Side-chain changes in a nanobody against a Polyporales DRBM domain-containing protein

The target is a DRBM domain-containing protein from Polyporales.

Target sequence: MSLNDGTVALNNLLQQKNQLTLLSWEESRSGPHHAPLWTSICKINGQEIARGTGAAKYLARDMAAKAAHEYLTQAAAGQ

Starting nanobody, numbered sequentially: QVQLQESGGGLVQPGGSLRLSCAASGREASTLPNSWFRQAPGKEREFVAVAIFQLGLFFYADSVQGRFTVSRDDAKNTVYLQMNSLKPEDTAVYYCAIKKFKGGRWTVEYWGQGTQVTVSS

The two are predicted to dock like this:
Amino acid sequence: MSLNDGTVALNNLLQQKNQLTLLSWEESRSGPHHAPLWTSICKINGQEIARGTGAAKYLARDMAAKAAHEYLTQAAAGQ
Amino acid sequence: QVQLQESGGGLVQPGGSLRLSCAASGREASTLPNSWFRQAPGKEREFVAVAIFQLGLFFYADSVQGRFTVSRDDAKNTVYLQMNSLKPEDTAVYYCAIKKFKGGRWTVEYWGQGTQVTVSS
């Protein structure tokens, strides 16, 4: 079992702001059957703000979620 | 280039309300102001609020969450900060700003001139 640190962080941020319902995902699989590549696109209000890739869906989603979390938290930074 | 002008500051009693305005003008004033900062005497400037209008997301500093609200009027290129339940610790010069996401980072491109808000008994 792996920890989904990025997904947890993003969900907590949006839940604290009562905006979790704006979050949605678009996910796809590509590449050969024995070496698949997953792509996860993190969307807020229907617009992509980050994406990630990985050998498994949860890895791709966690990568995208970490990037989305940084995008949102940095927007609220002082500089 | 863009010029930002805040207005609406003043003296108010604790528990009162003020609405600040920030108007953008200039040659490239198609981008609305989207953030507010404040600086109290002897302190560093601190974040107050940011709006990512296209996503419908608003973030507020913990100290103002639930009391301050950002809104806009696109026709006037103006953004507002509604400040309710004001406390003496809200006393500061308030600055609006335009933050943009470029090269993987949010950065402030333009700062306003500032407007003084004083909350005193």

All structures and binding outcomes here are computational predictions, and none has been measured.

Step 1 changes leucine 57 to isoleucine in the nanobody's CDR2, and predicted affinity increases. Leu57 rests against target Gln19, Leu22, Ile44 and Leu72, and Ile57 keeps all of these but Leu22. The side chain stays hydrophobic while its branch moves nearer the backbone, but the contacts alone do not explain the gain. Ile57 joins the parent sequence, the best design so far, on which each new step is built and judged.

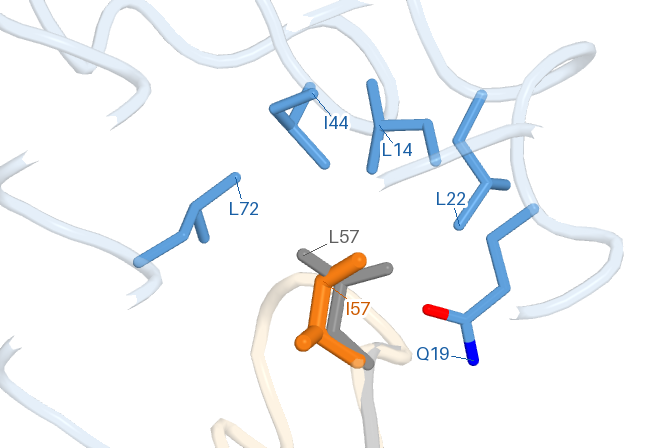
Leucine 57 to isoleucine near target Gln19, Leu22, Ile44 and Leu72, with the old side chain gray, the new one orange and target residues blue. Throughout, dashed lines are the polar contacts of just the one model drawn; some don't hold up in repeat predictions, and the text doesn't count them.

Step 2 changes phenylalanine 101 to tyrosine in CDR3, which is predicted to be harmless but no help. Either ring lies against target Tyr71, and the added hydroxyl finds no new partner. The parent sequence keeps Phe101.

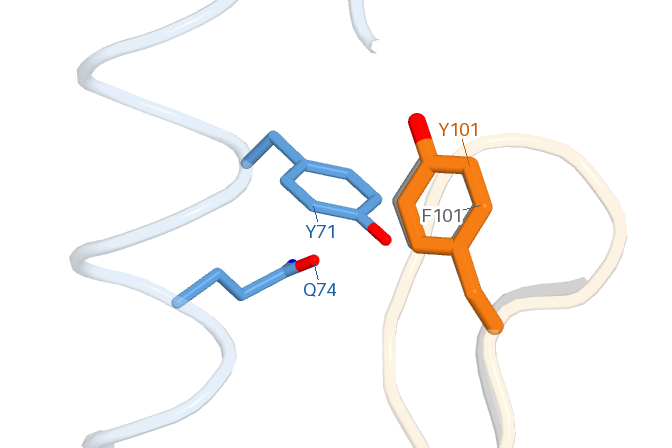
Phenylalanine 101 to tyrosine, beside target Tyr71 and Gln74.

Step 3, isoleucine 57 to asparagine, is strongly disfavored by the calculation. Asn57 touches target Lys17 and hydrogen bonds to Gln19, but gives up Ile44 and Leu72. Elsewhere, binder Gln54 and Lys99 each lose a hydrogen bond, while Val50 and Gly56 gain contacts. The new polar interactions apparently cannot replace a hydrophobic side chain on this patch, and Ile57 stays.

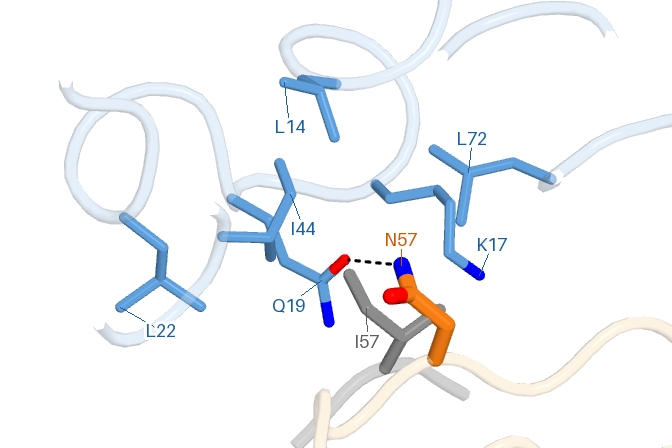
Isoleucine 57 to asparagine, with target Lys17, Gln19, Ile44 and Leu72.

Step 4 changes glycine 56 to leucine in CDR2 and gives a better predicted binder. Glycine only grazes target Gln19, Leu22 and Asn45. Leucine settles against Leu22 and Asn45, and its backbone hydrogen bonds to Gln19. It probably helps by covering surface that glycine cannot reach. Leu56 is carried forward.

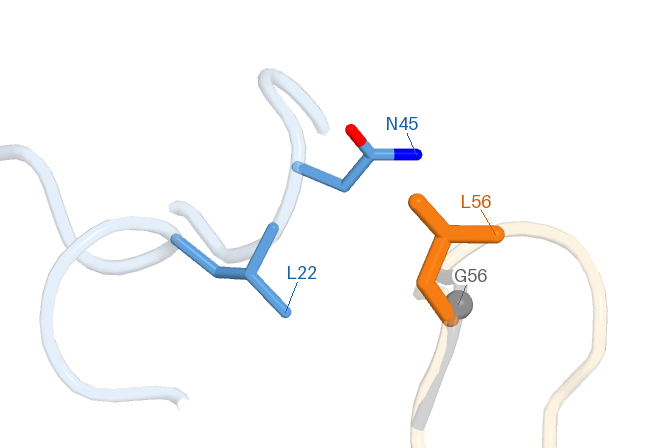
Glycine 56 to leucine, beside target Leu22 and Asn45.

Step 5 combines leucine 56 to glycine with glutamate 109 to alanine, and predicted affinity decreases. Position 56 loses its packing against target Leu22 and Asn45 and its hydrogen bond to Gln19. Binder position 109, in CDR3, has no lasting contact with either side chain. Undoing step 4 is the likely cause, and neither change is kept.

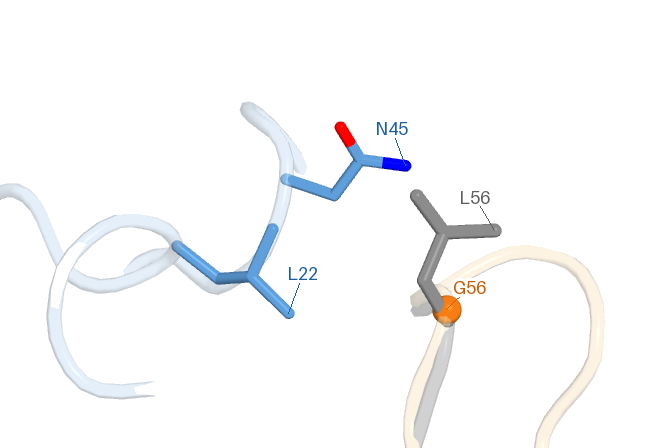
Leucine 56 to glycine, beside target Leu22 and Asn45.

Step 6, isoleucine 52 to tyrosine in CDR2, is predicted to be harmful. Ile52 only brushes target Tyr71, Leu72 and Ala75, whereas Tyr52 presses on Tyr71 and Leu72 and hydrogen bonds to their backbone. Binder Ile57 and Phe58 also reach target Lys17. However, binder Leu56 leaves target Leu22, and binder Lys99 loses its bond to the backbone of target Ala77. Accommodating the ring and its hydroxyl may cost more than the new contacts return. The parent sequence keeps Ile52.

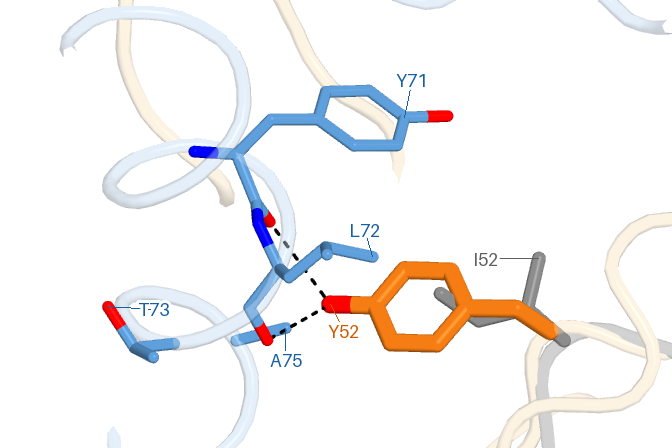
Isoleucine 52 to tyrosine, with target Tyr71, Leu72 and Ala75.

Step 7 pairs leucine 55 to alanine with glycine 104 to aspartate, giving a much poorer predicted binder. In the parent sequence, Leu55 of CDR2 covers Ile44, Gln47 and Ile49 on the target's strands, while Gly104 of CDR3 makes no consistent contact. The variant cannot be placed reliably on the target, so its contacts are unknown. Losing the leucine's hydrophobic bulk is a plausible cause, but the new charge or a less flexible CDR3 could contribute. Both changes are dropped.

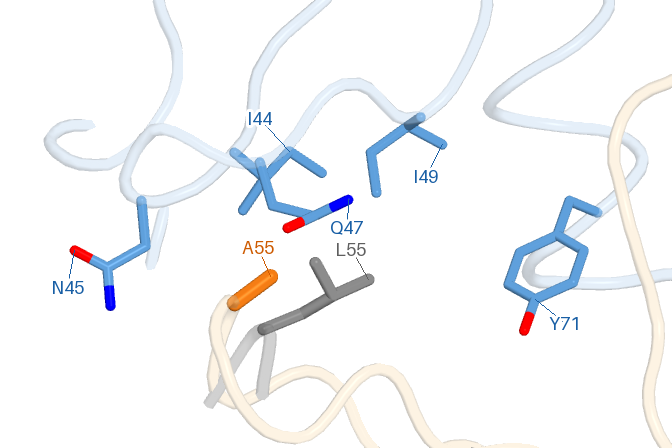
Leucine 55 to alanine, with target Ile44, Gln47 and Ile49.

Step 8 changes isoleucine 57 to leucine, leaving predicted affinity about the same. Leucine keeps target Gln19, Ile44 and Leu72 and adds Leu14, and the backbone of binder Phe58 bonds to target Lys17. Isoleucine's advantage from step 1 does not show with Leu56 present, so the choice between the isomers seems to depend on their neighbors. Ile57 remains.

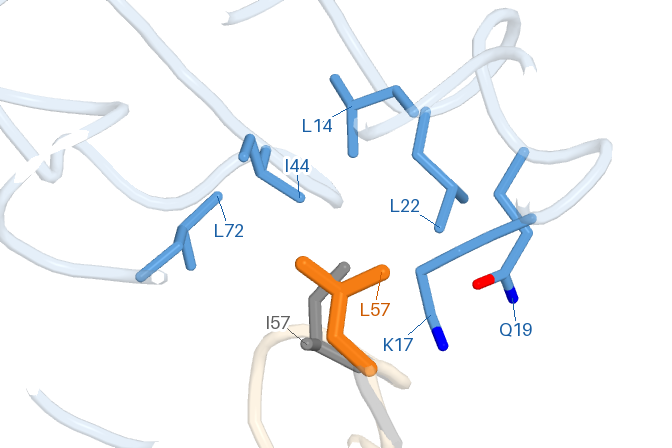
Isoleucine 57 to leucine, among target Leu14, Gln19, Ile44 and Leu72.

Step 9 changes leucine 56 to glycine and phenylalanine 58 to serine, and the calculation disfavors the pair. Position 56 again loses its hold on target Gln19, Leu22 and Asn45, while position 58 only skims Gln19 either way. Binder Ile57 trades target Leu72 for Leu22, and binder Gln54 loses its backbone bond to target Asn45. The missing leucine could account for the result, so the serine's effect is unclear. Neither is adopted.

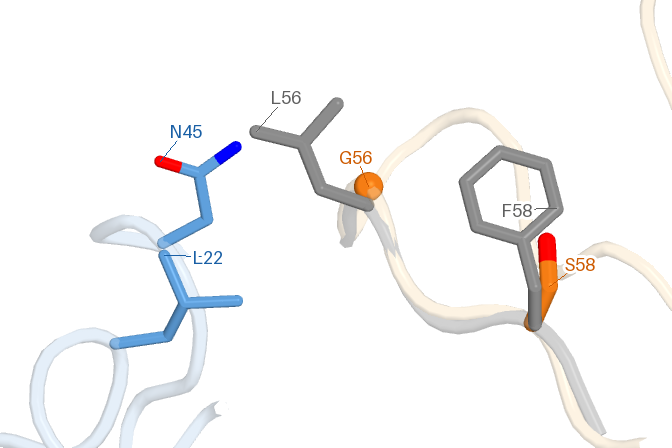
Leucine 56 to glycine and phenylalanine 58 to serine, with target Leu22 and Asn45.

In step 10, phenylalanine 101 to leucine makes a poorer predicted binder. Phe101 lies against target Tyr71, but Leu101 holds no stable contact with the target. An aromatic ring probably offers reach and a flat face that leucine lacks. Phe101 is retained.

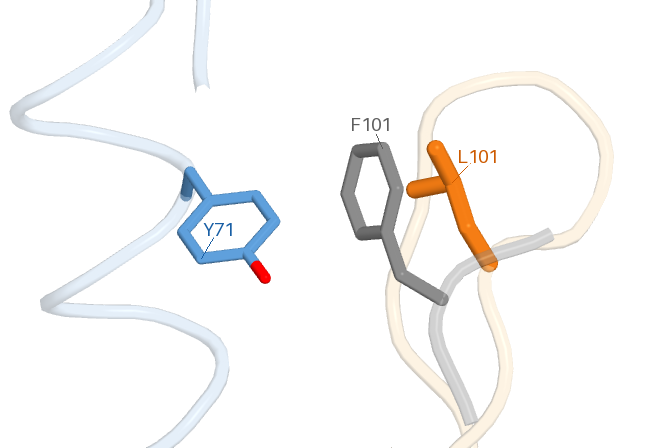
Phenylalanine 101 to leucine, beside target Tyr71.

Step 11 combines valine 50 to alanine with phenylalanine 101 to leucine, and predicted affinity decreases sharply. Val50 of CDR2 sits on target Ala75 and Ala76, whereas alanine scarcely reaches Ala75. Leu101 does meet target Tyr71 in this model. Binder Ile52, Ile57 and Phe58 gain contacts, but Phe59 loses target Leu13. Since the drop exceeds that for Leu101 alone, valine's cover of the small helix residues appears to matter. The parent sequence is unchanged.

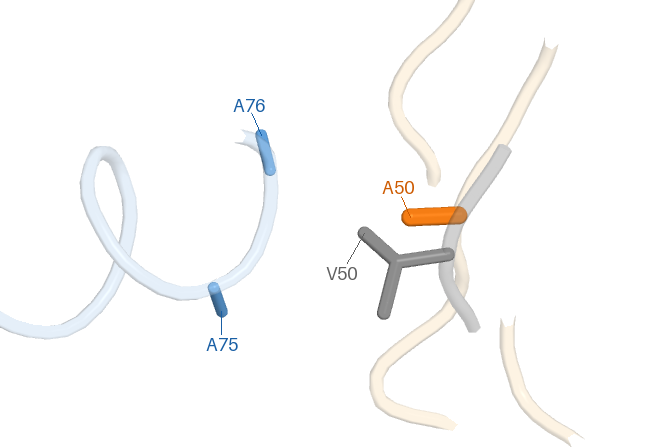
Valine 50 to alanine, beside target Ala75 and Ala76.

Step 12 changes isoleucine 52 to phenylalanine and glutamine 54 to asparagine, a pair favored by the calculation. Phe52 packs against target Tyr71, Leu72 and Ala75, which isoleucine hardly reaches. Asn54 keeps the backbone hydrogen bond to target Asn45 and replaces packing on Gln47 with another backbone bond. Binder Ile57 and Phe58 gain target Lys17, though Ile57 lets go of Leu72. Comparison with step 6 suggests that this helix face suits a ring without a hydroxyl, but neither change is tested alone. Both enter the parent sequence.

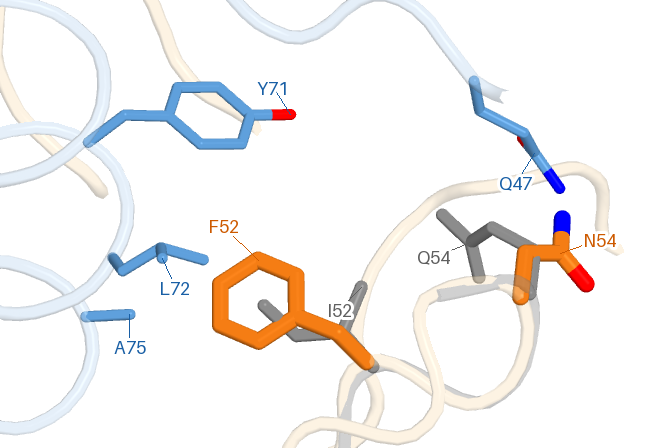
Isoleucine 52 to phenylalanine and glutamine 54 to asparagine, with target Gln47, Tyr71, Leu72 and Ala75.

Step 13, leucine 55 to methionine, is predicted to be harmful. Methionine touches the same target residues, Ile44, Gln47 and Ile49, and binder Asn54 even adds packing on Gln47, so the contacts do not explain the loss. The more flexible chain may be costlier to hold in place. Leu55 stays.

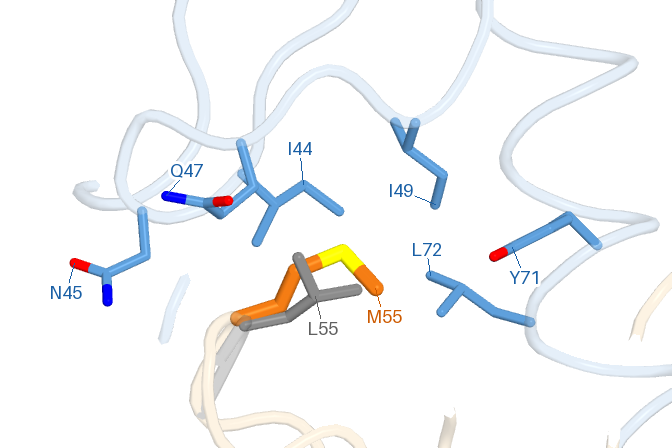
Leucine 55 to methionine, with target Ile44, Gln47 and Ile49.

Step 14 joins isoleucine 57 to asparagine with phenylalanine 101 to leucine, and the result is a far poorer predicted binder. In the parent sequence, Ile57 contacts target Lys17 and Ile44, and Phe101 contacts target Tyr71. The variant has no dependable modelled position, but its outcome agrees with steps 3 and 10, where each change is disfavored separately. Both are discarded.

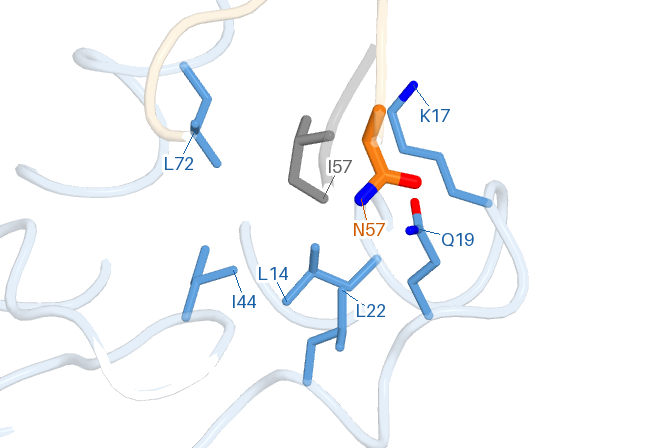
Isoleucine 57 to asparagine, with the variant laid onto the earlier design's pose near target Lys17, Ile44 and Leu72.

Step 15 changes isoleucine 57 to leucine and phenylalanine 101 to tyrosine, and the calculation shows no clear preference. Leu57 keeps target Ile44 and exchanges Lys17 for Leu14 and Leu72, while Tyr101 stays on target Tyr71. As in steps 2 and 8, preserving the kind of side chain seems sufficient. The parent sequence stands.

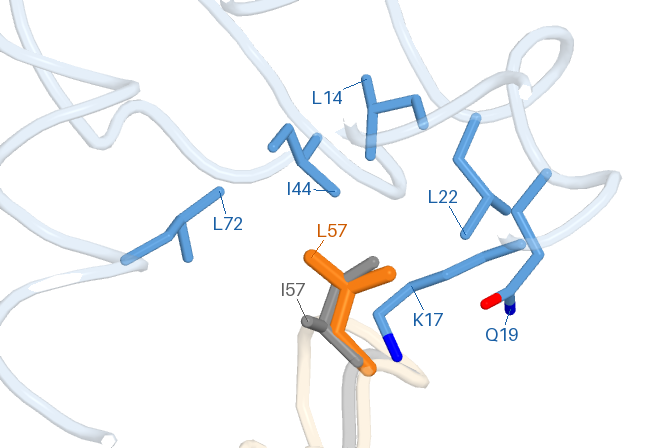
Isoleucine 57 to leucine, among target Leu14, Lys17, Ile44 and Leu72.

Step 16, asparagine 54 to histidine, is predicted to be harmless, with no gain. The backbone hydrogen bond to target Asn45 survives and the one to Gln47 disappears, which suggests that the latter is dispensable. Asn54 is kept.

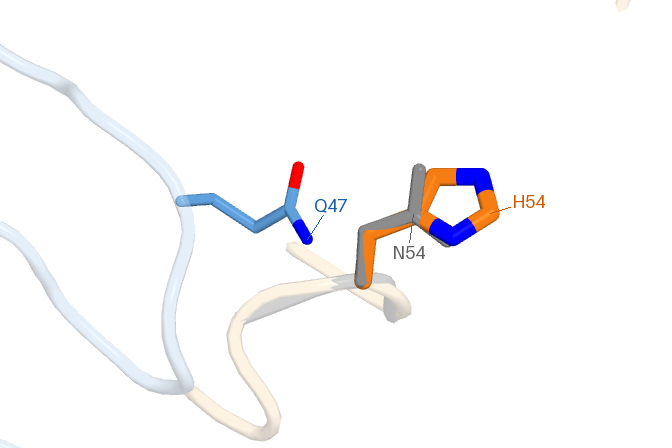
Asparagine 54 to histidine, beside target Gln47.

Step 17 pairs asparagine 54 to proline with phenylalanine 101 to tyrosine, and predicted affinity is essentially unchanged. Pro54 retains the backbone bond to target Asn45 and leans on Gln47 instead of bonding to it. Tyr101 still meets target Tyr71. Position 54 may be tolerant because its persistent hydrogen bond uses the main chain. Neither change is carried forward.

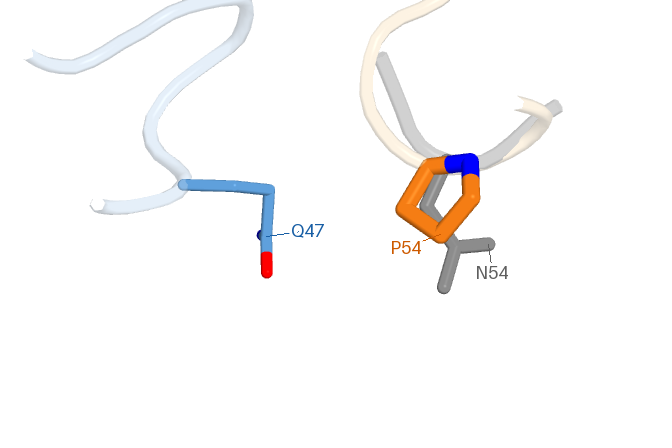
Asparagine 54 to proline, beside target Gln47.

The best design overall comes from step 12 and is a far better predicted binder than the starting nanobody, with a confidently modelled interface. It carries isoleucine 52 to phenylalanine, glutamine 54 to asparagine, glycine 56 to leucine and leucine 57 to isoleucine, all in CDR2.

Final sequence: QVQLQESGGGLVQPGGSLRLSCAASGREASTLPNSWFRQAPGKEREFVAVAFFNLLIFFYADSVQGRFTVSRDDAKNTVYLQMNSLKPEDTAVYYCAIKKFKGGRWTVEYWGQGTQVTVSS

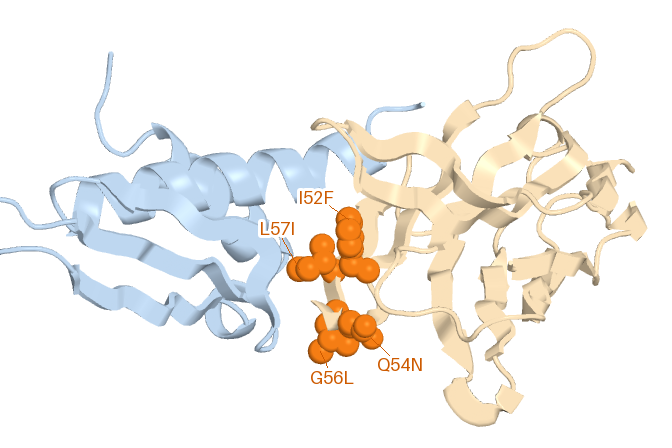
The whole final complex, with the target pale blue, the binder pale orange and side chains that differ from the start as orange spheres.

Against this target, the predictions favor a largely hydrophobic CDR2 spanning the strands and helices. They prefer leucine at binder position 55 over target Ile44, Gln47 and Ile49, leucine at 56 against target Leu22 and Asn45, and isoleucine or leucine at 57 on target Ile44. Along the target helix from Tyr71 to Ala76, they favor binder Val50, Phe52 (tested only together with Asn54) and either phenylalanine or tyrosine at 101. Position 54 accepts varied side chains. Binder Phe47, Phe59, Lys99 and Trp106 also line the modelled interface, but no step tests them.

The predictions argue against asparagine at 57, glycine at 56, methionine at 55, tyrosine at 52 and leucine at 101. Alanine at 50 or 55 also looks costly, though each appears only alongside another change. Overall, they favor well-fitted nonpolar side chains on the target's hydrophobic patches over polar ones that add hydrogen bonds there.